# Reworking a nanobody against a Fibrobacter ASCH domain protein

The target was an ASCH domain-containing protein from Fibrobacter, possibly a single domain of it. The site consisted mainly of strands and a neighbouring loop. Every structure and binding effect described here was predicted by computation, not measured.

Target sequence: MKEILMSIHHKWAEMIYSGEKTLELRKTAPKALDGDGLKVYLYDTDLKSITGVIYVNFYHEITEITPKIVENSCVSLDEIEKYKAKGRGKLYGWEICGVDEYGPDWLYPEDLHIRRAPQSWQFVR

Starting nanobody: QVQLQESGGGLVQAGGSLRLSCAASGSISSNYWMTWYRQAPGKQREWVATMSPGGTTAYASSVEGRFTLSRDNAKNTVYLQMNSLKPEDTAVYYCNLVQGLDHYWGQGTQVTVSS

Predicted structure:
Amino acid sequence: MKEILMSIHHKWAEMIYSGEKTLELRKTAPKALDGDGLKVYLYDTDLKSITGVIYVNFYHEITEITPKIVENSCVSLDEIEKYKAKGRGKLYGWEICGVDEYGPDWLYPEDLHIRRAPQSWQFVR
Amino acid sequence: QVQLQESGGGLVQAGGSLRLSCAASGSISSNYWMTWYRQAPGKQREWVATMSPGGTTAYASSVEGRFTLSRDNAKNTVYLQMNSLKPEDTAVYYCNLVQGLDHYWGQGTQVTVSS
Repeated sequence: MKEILMSIHHKWAEMIYSGEKTLELRKTAPKALDGDGLKVYLYDTDLKSITGVIYVNFYHEITEITPKIVENSCVSLDEIEKYKAKGRGKLYGWEICGVDEYGPDWLYPEDLHIRRAPQSWQFVR
Repeated sequence: QVQLQESGGGLVQAGGSLRLSCAASGSISSNYWMTWYRQAPGKQREWVATMSPGGTTAYASSVEGRFTLSRDNAKNTVYLQMNSLKPEDTAVYYCNLVQGLDHYWGQGTQVTVSS
């Protein structure tokens, strides 16, 4: 399973860890999954720490914003449309199938041999 | 168009074992994910374990080393072998199948671990 470090705001991380948010929206995604999915370390930008891991089993380009996308992302239709319209106009949904929130022992980017958290996401070597 | 049937739950003493099954029927692709979740009374649903289409497994830290996923592709069934059970493992266990954008859920099976 390929490993990723992803930066995310605290409120969205909490909704992911609670199970309310099962779809994360990004402007990019990896070019290919080899069928084993992604292990994604979540860097909480407000706590400045890696507070847990999510497992992404599928991602797809979003060309039509359905009620299910609004529900699973926990982002309003209006906000999704505004986000999609920025930049190159592409939007990807990262499907979250597993969530493992860390207890008291958080990690940091240097534990993954990364000097600082990415603006959006990057592979962990 | 996919139906999931969980089974294998029950009452067991601490230290015991149970094997949960999730049987899938209907229009199932070769590229599906199977995931177990659990929900204890008064708590939020939590992830337990995931199996990828390729058979790669991942486990929550609270169950790693005690729980094991396996799959019987001929029966479209995924099993959760639960060993060294603790009272904190008491919950309703749900299986989830994902293919493409489609999520399917079972009804849940109760696991109760007495001290």

Numbering runs sequentially along each chain, without an antibody scheme. Initially, the binder's CDR2 hydrogen-bonded to the target's loop residue D36, while binder W33 lay between that loop and target strand residue N57. The framework met target Y55 and C97 to D100, and CDR3 reached target F58, H60 and E95. Each round applied its replacements to the incumbent, the best design so far.

## Round 1: W to K at position 33, G to T at position 100

This pair was expected to reduce affinity sharply, and no reliable binding arrangement emerged. In CDR1, W33 had rested against target D36, G37 and N57 and hydrogen-bonded to the N57 backbone. Lysine probably could not substitute for that broad ring, although the change at CDR3's G100, which only grazed target F58, may have contributed.

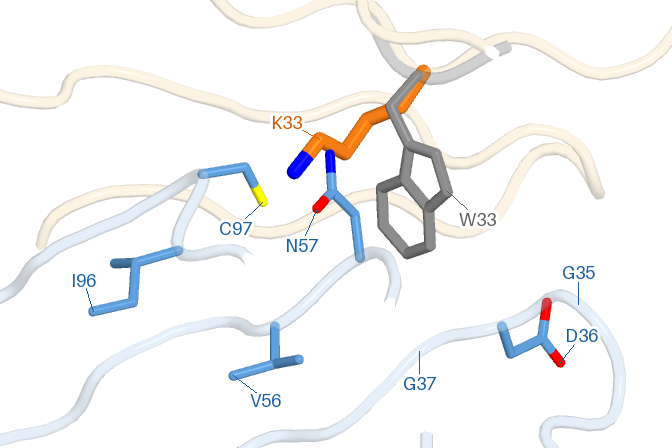
W to K at position 33, overlaid on the earlier pose near target D36, G37 and N57, with the old side chain gray, the new one orange and target residues blue. Only one of the repeated predictions is pictured each time, with dashes for its possible hydrogen bonds; only those that persist from model to model count as bonds in the text.

## Round 2: W to N at position 33, P to H at position 53

Affinity was expected to fall, with the placement again uncertain. Asparagine can hydrogen-bond but offers little of tryptophan's packing surface. Histidine also added bulk in CDR2, where P53 had brushed target G35.

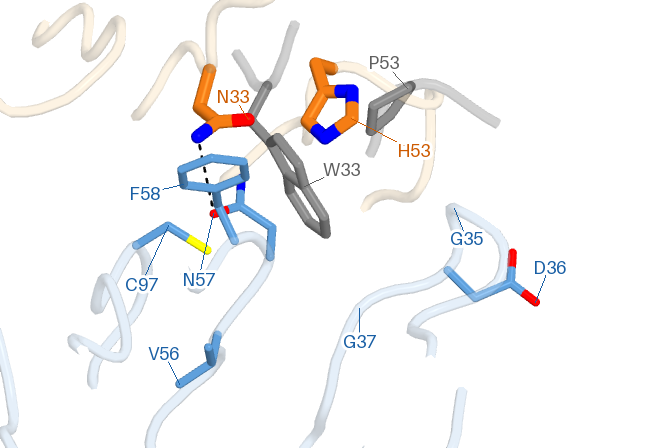
W to N at position 33 and P to H at position 53, beside target G35, D36 and N57.

## Round 3: T to I at position 35, G to W at position 54

These replacements were expected to reduce affinity and gave no dependable complex. Binder T35 in CDR1 had lightly touched target C97, and G54 in CDR2 had skimmed target G35 and D36. Tryptophan may have crowded that loop, but its effect was not isolated.

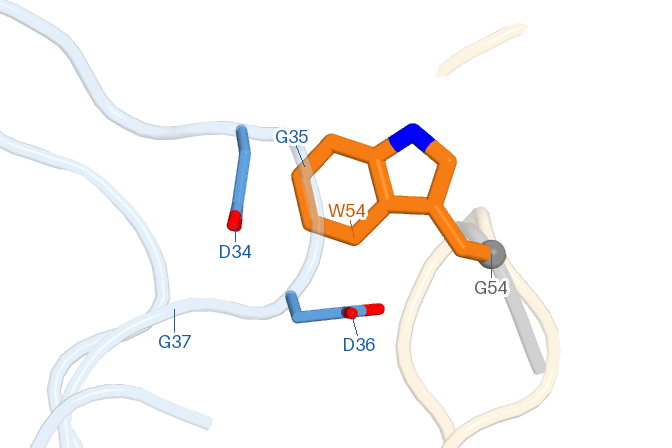
G to W at position 54, overlaid on the earlier pose beside target D34 to G37.

## Round 4: T to G at position 56, L to P at position 101

Weaker binding was expected, and the binder's position was unresolved. Glycine removed the hydroxyl that T56 had offered target D36. Proline replaced a leucine lying against target F58 and H60, and could also have distorted CDR3.

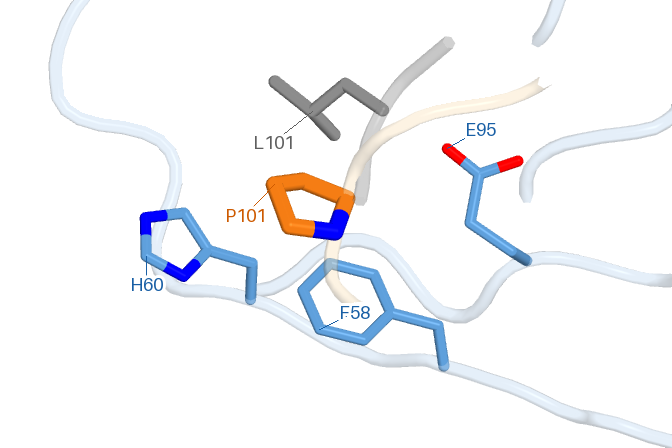
L to P at position 101, near target F58, H60 and E95.

## Round 5: S to Q at position 52, T to I at position 56

Here too, affinity was expected to drop, without a trustworthy structure. Both original CDR2 residues had hydrogen-bonded to target D36. Short hydroxyl side chains suit a nearby carboxylate, whereas glutamine may overreach and isoleucine's side chain cannot hydrogen-bond.

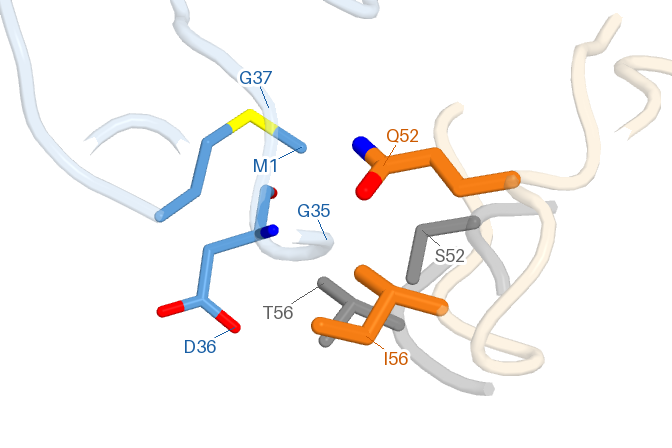
S to Q at position 52 and T to I at position 56, around target G35 and D36.

## Round 6: T to P at position 35, L to K at position 101

Expected affinity stayed about the same, so the incumbent remained. Binder P35 grazed target C97 as threonine had. K101 kept the packing against target F58, plausibly through its hydrocarbon stem, but lost H60. Binder H103 gave up its hydrogen bond to target E95, while the backbone of binder G54 gained one to D36, perhaps compensating.

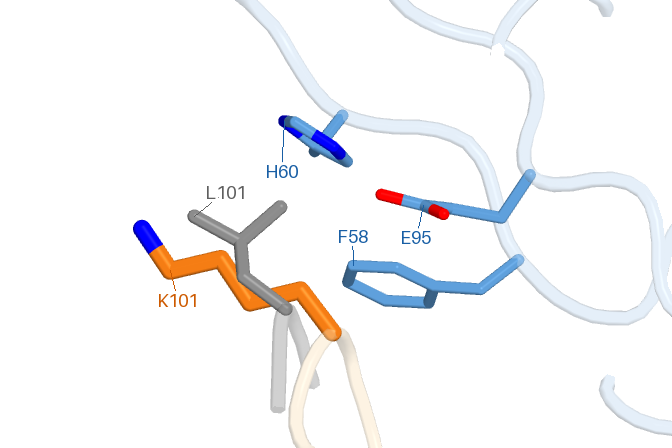
L to K at position 101, near target F58, H60 and E95.

## Round 7: T to S at position 56, H to F at position 103

The pair was expected to reduce affinity, and it could not be placed with confidence. Serine retained a hydroxyl that might serve target D36. Phenylalanine, however, could not reproduce histidine's hydrogen bond from CDR3 to target E95, one possible cause.

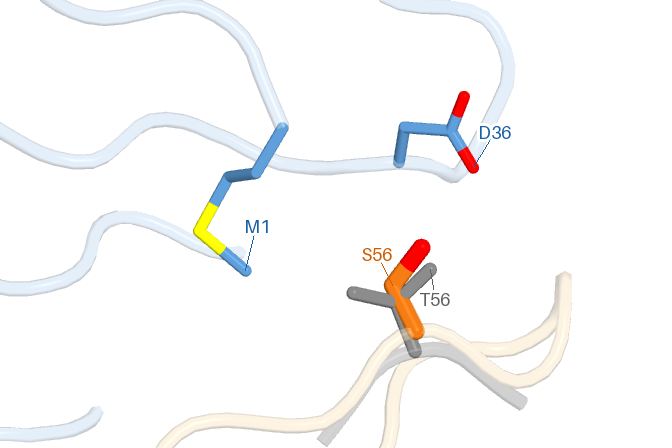
T to S at position 56, near target M1 and D36.

## Round 8: T to S at position 35, A to G at position 58

Little change in affinity was expected, and neither replacement was kept. Binder S35 still just touched target C97. Removing the methyl group of A58 in CDR2 left only glancing contact with target Y55, apparently at little cost.

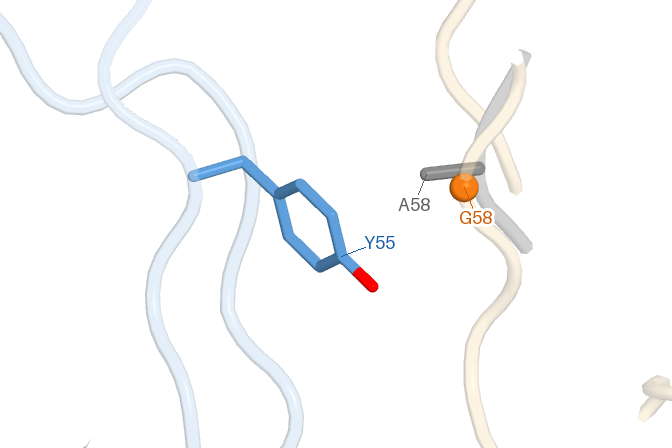
A to G at position 58, beside target Y55.

## Round 9: W to F at position 33, P to S at position 53

Together these were expected to enhance affinity, and the variant became the incumbent. F33 lacked tryptophan's hydrogen bond and shifted from the target's D36 loop toward V56, N57 and C97, suggesting that a ring mattered more than that bond. S53 lost proline's light touch on target G35 and found no lasting partner.

Nearby, binder T35 took over from Y37 in bonding to the target's C97 backbone, binder S52 switched its bond from target D36 to the G35 backbone, and binder V98 settled against target E95. Neither replacement could be credited alone.

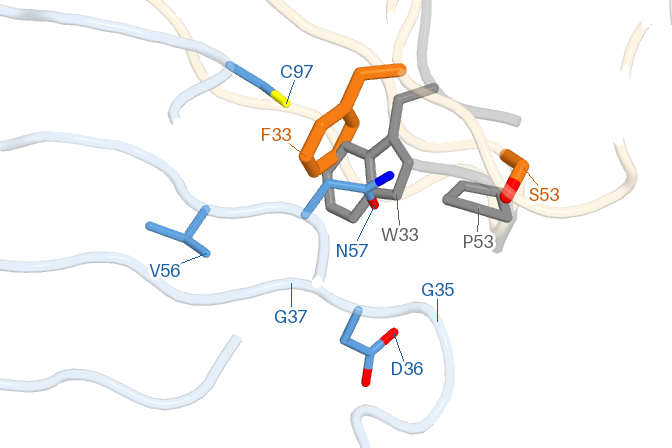
W to F at position 33 and P to S at position 53, among target G35, D36, N57 and C97.

## Round 10: G to S at position 54, A to I at position 58

Affinity was expected to rise, and both replacements were carried forward. S54 turned a marginal contact into a hydrogen bond with target D36. I58 extended alanine's packing on target Y55 to M1, as suits a larger hydrophobic side chain.

Binder S61 also gained a bond to target D100. These gains apparently outweighed the loss of the T35 and S52 bonds to the target backbone and of binder W47's packing on D100.

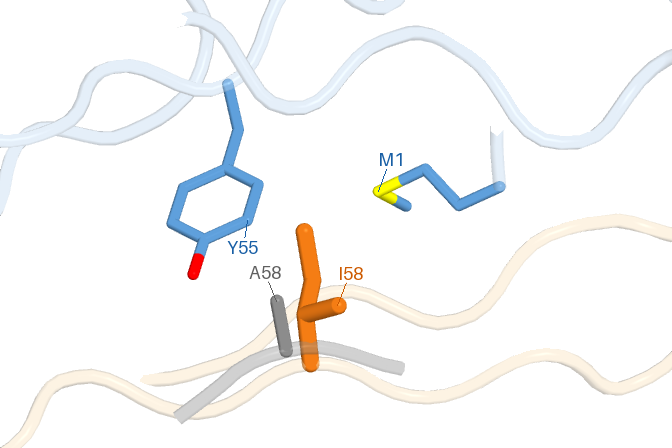
A to I at position 58, beside target M1 and Y55.

## Round 11: S to N at position 54

This replacement was expected to leave affinity essentially unchanged, and serine stayed. Asparagine preserved the hydrogen bond to target D36 and added one to the D34 backbone. Either small polar residue seemed adequate, with the extra bond bringing no evident benefit.

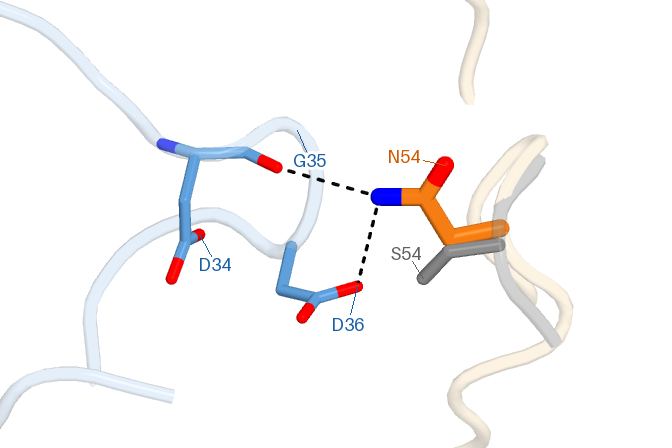
S to N at position 54, beside target D34, G35 and D36.

## Round 12: Y to V at position 59, V to M at position 98

A large reduction in affinity was expected. In CDR2, V59 lost tyrosine's faint contact with target D100. In CDR3, M98 packed against target C97, whereas valine had grazed N57. Binder H103 traded target E95 for T22, and binder D102 formed a salt bridge with target K68. The longer methionine may have displaced CDR3, and the new contacts did not appear to compensate.

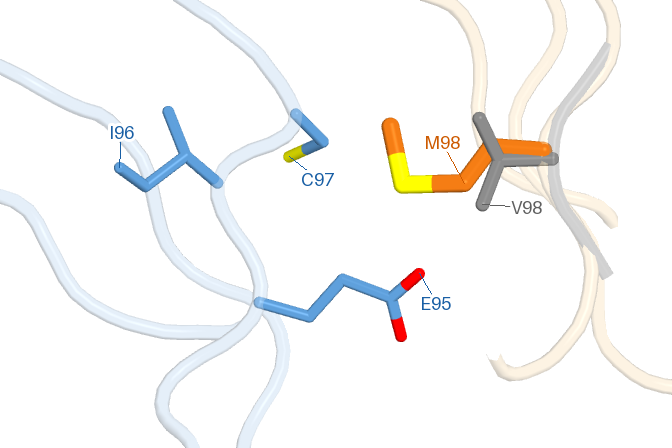
V to M at position 98, with the old binder overlaid on the new pose near target E95, I96 and C97.

## Round 13: F to V at position 33, T to V at position 50

Expected affinity fell steeply, and no convincing complex was obtained. In the incumbent, F33 had covered target D36, G37, N57 and F58, probably too much surface for valine. The other replacement removed a CDR2 hydroxyl close to target C97, which may also have mattered.

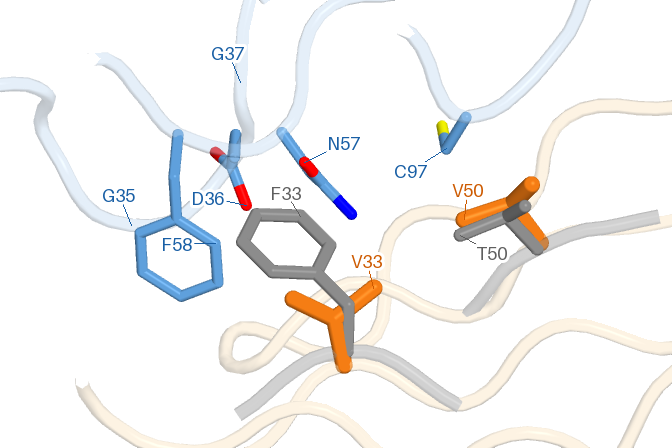
F to V at position 33 and T to V at position 50, overlaid on the earlier pose near target D36, N57, F58 and C97.

## Round 14: T to S at position 56, V to L at position 98

Though conservative, these replacements were expected to reduce affinity greatly. S56 kept the hydrogen bond to target D36 but lost threonine's packing there. L98 lay against target E95, whereas valine had brushed N57. Such modest differences did not explain the size of the drop.

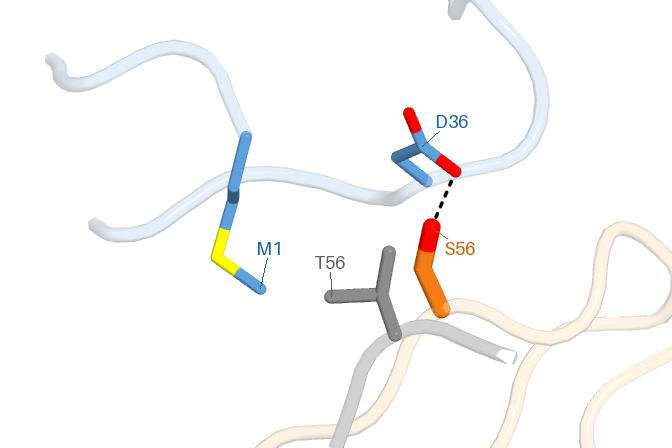
T to S at position 56, near target M1 and D36.

## Round 15: L to S at position 101, H to N at position 103

Much weaker binding was expected. S101 contacted target F58 in place of leucine's H60, while N103 lost the bond to target E95 and held no steady contact. Shortening both side chains probably loosened CDR3's hold.

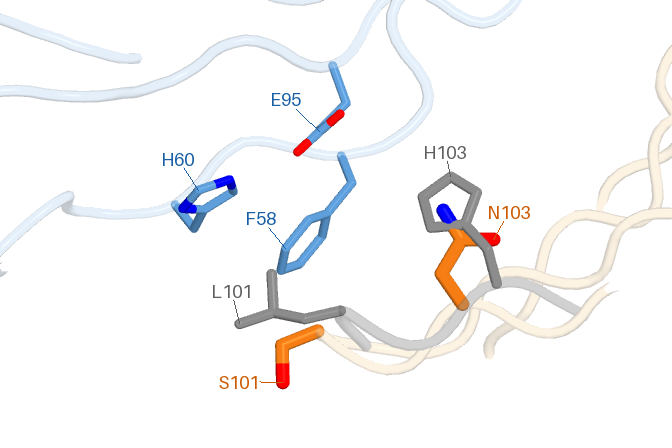
L to S at position 101 and H to N at position 103, near target F58, H60 and E95.

## Round 16: Q to E at position 99

This replacement was expected to enhance affinity substantially, and it was kept. Neither glutamine nor glutamate at this CDR3 position made lasting contact with the target. Elsewhere, binder S53 gained side-chain and backbone hydrogen bonds to target N57, and binder W47 regained its packing on target D100. The effect was presumably indirect, perhaps through loop shape or charge, but the contacts did not reveal how.

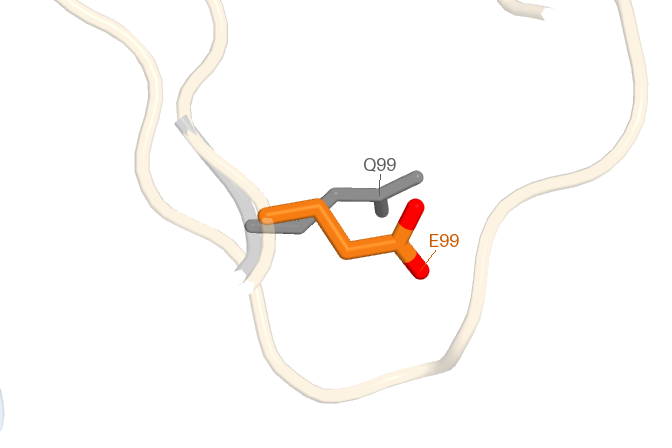
Q to E at position 99, with the old binder overlaid on the new pose and no target residue close enough to draw.

## The overall best design

The round 16 variant was best, with a confidently modelled interface and far higher expected affinity than the start. It carried F33, S53, S54, I58 and E99.

Final nanobody: QVQLQESGGGLVQAGGSLRLSCAASGSISSNYFMTWYRQAPGKQREWVATMSSSGTTIYASSVEGRFTLSRDNAKNTVYLQMNSLKPEDTAVYYCNLVEGLDHYWGQGTQVTVSS

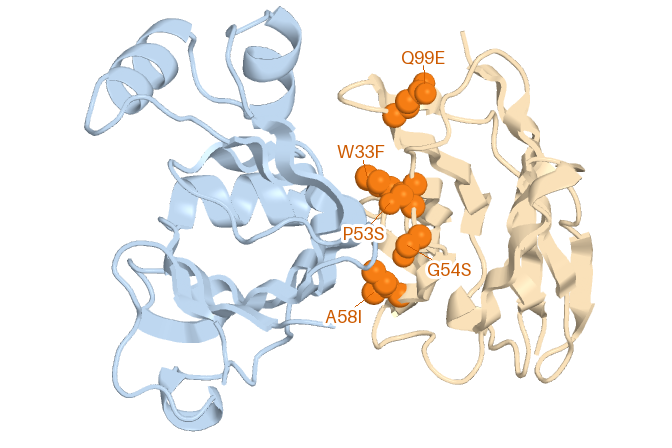
The final complex, with the target pale blue, the binder pale orange and side chains differing from the start as orange spheres.

## What this target wants from a binder

The predictions favored an aromatic ring at binder position 33, finally phenylalanine against target N57, F58, E95 and C97. In CDR2 they favored small polar residues at 52 to 54, bonding to target G35, D36 and N57, with threonine retained at 56 and hydrophobic isoleucine at 58 against target M1 and Y55. Binder W47, T50 and S61 held the target strand from C97 to D100.

In CDR3, the favored design kept compact V98 and hydrogen-bonding H103 at target E95, alongside the indirectly helpful E99. Binder L101 nestled among target L23, H60, K68 and I69, and binder D102 paired with K68.

The predictions argued against a nonaromatic residue at 33, bulky side chains facing the target's D36 loop, enlarging 98, proline or serine at 101, and replacing H103. All those warnings came from paired replacements, so the blame on any single position remained an inference.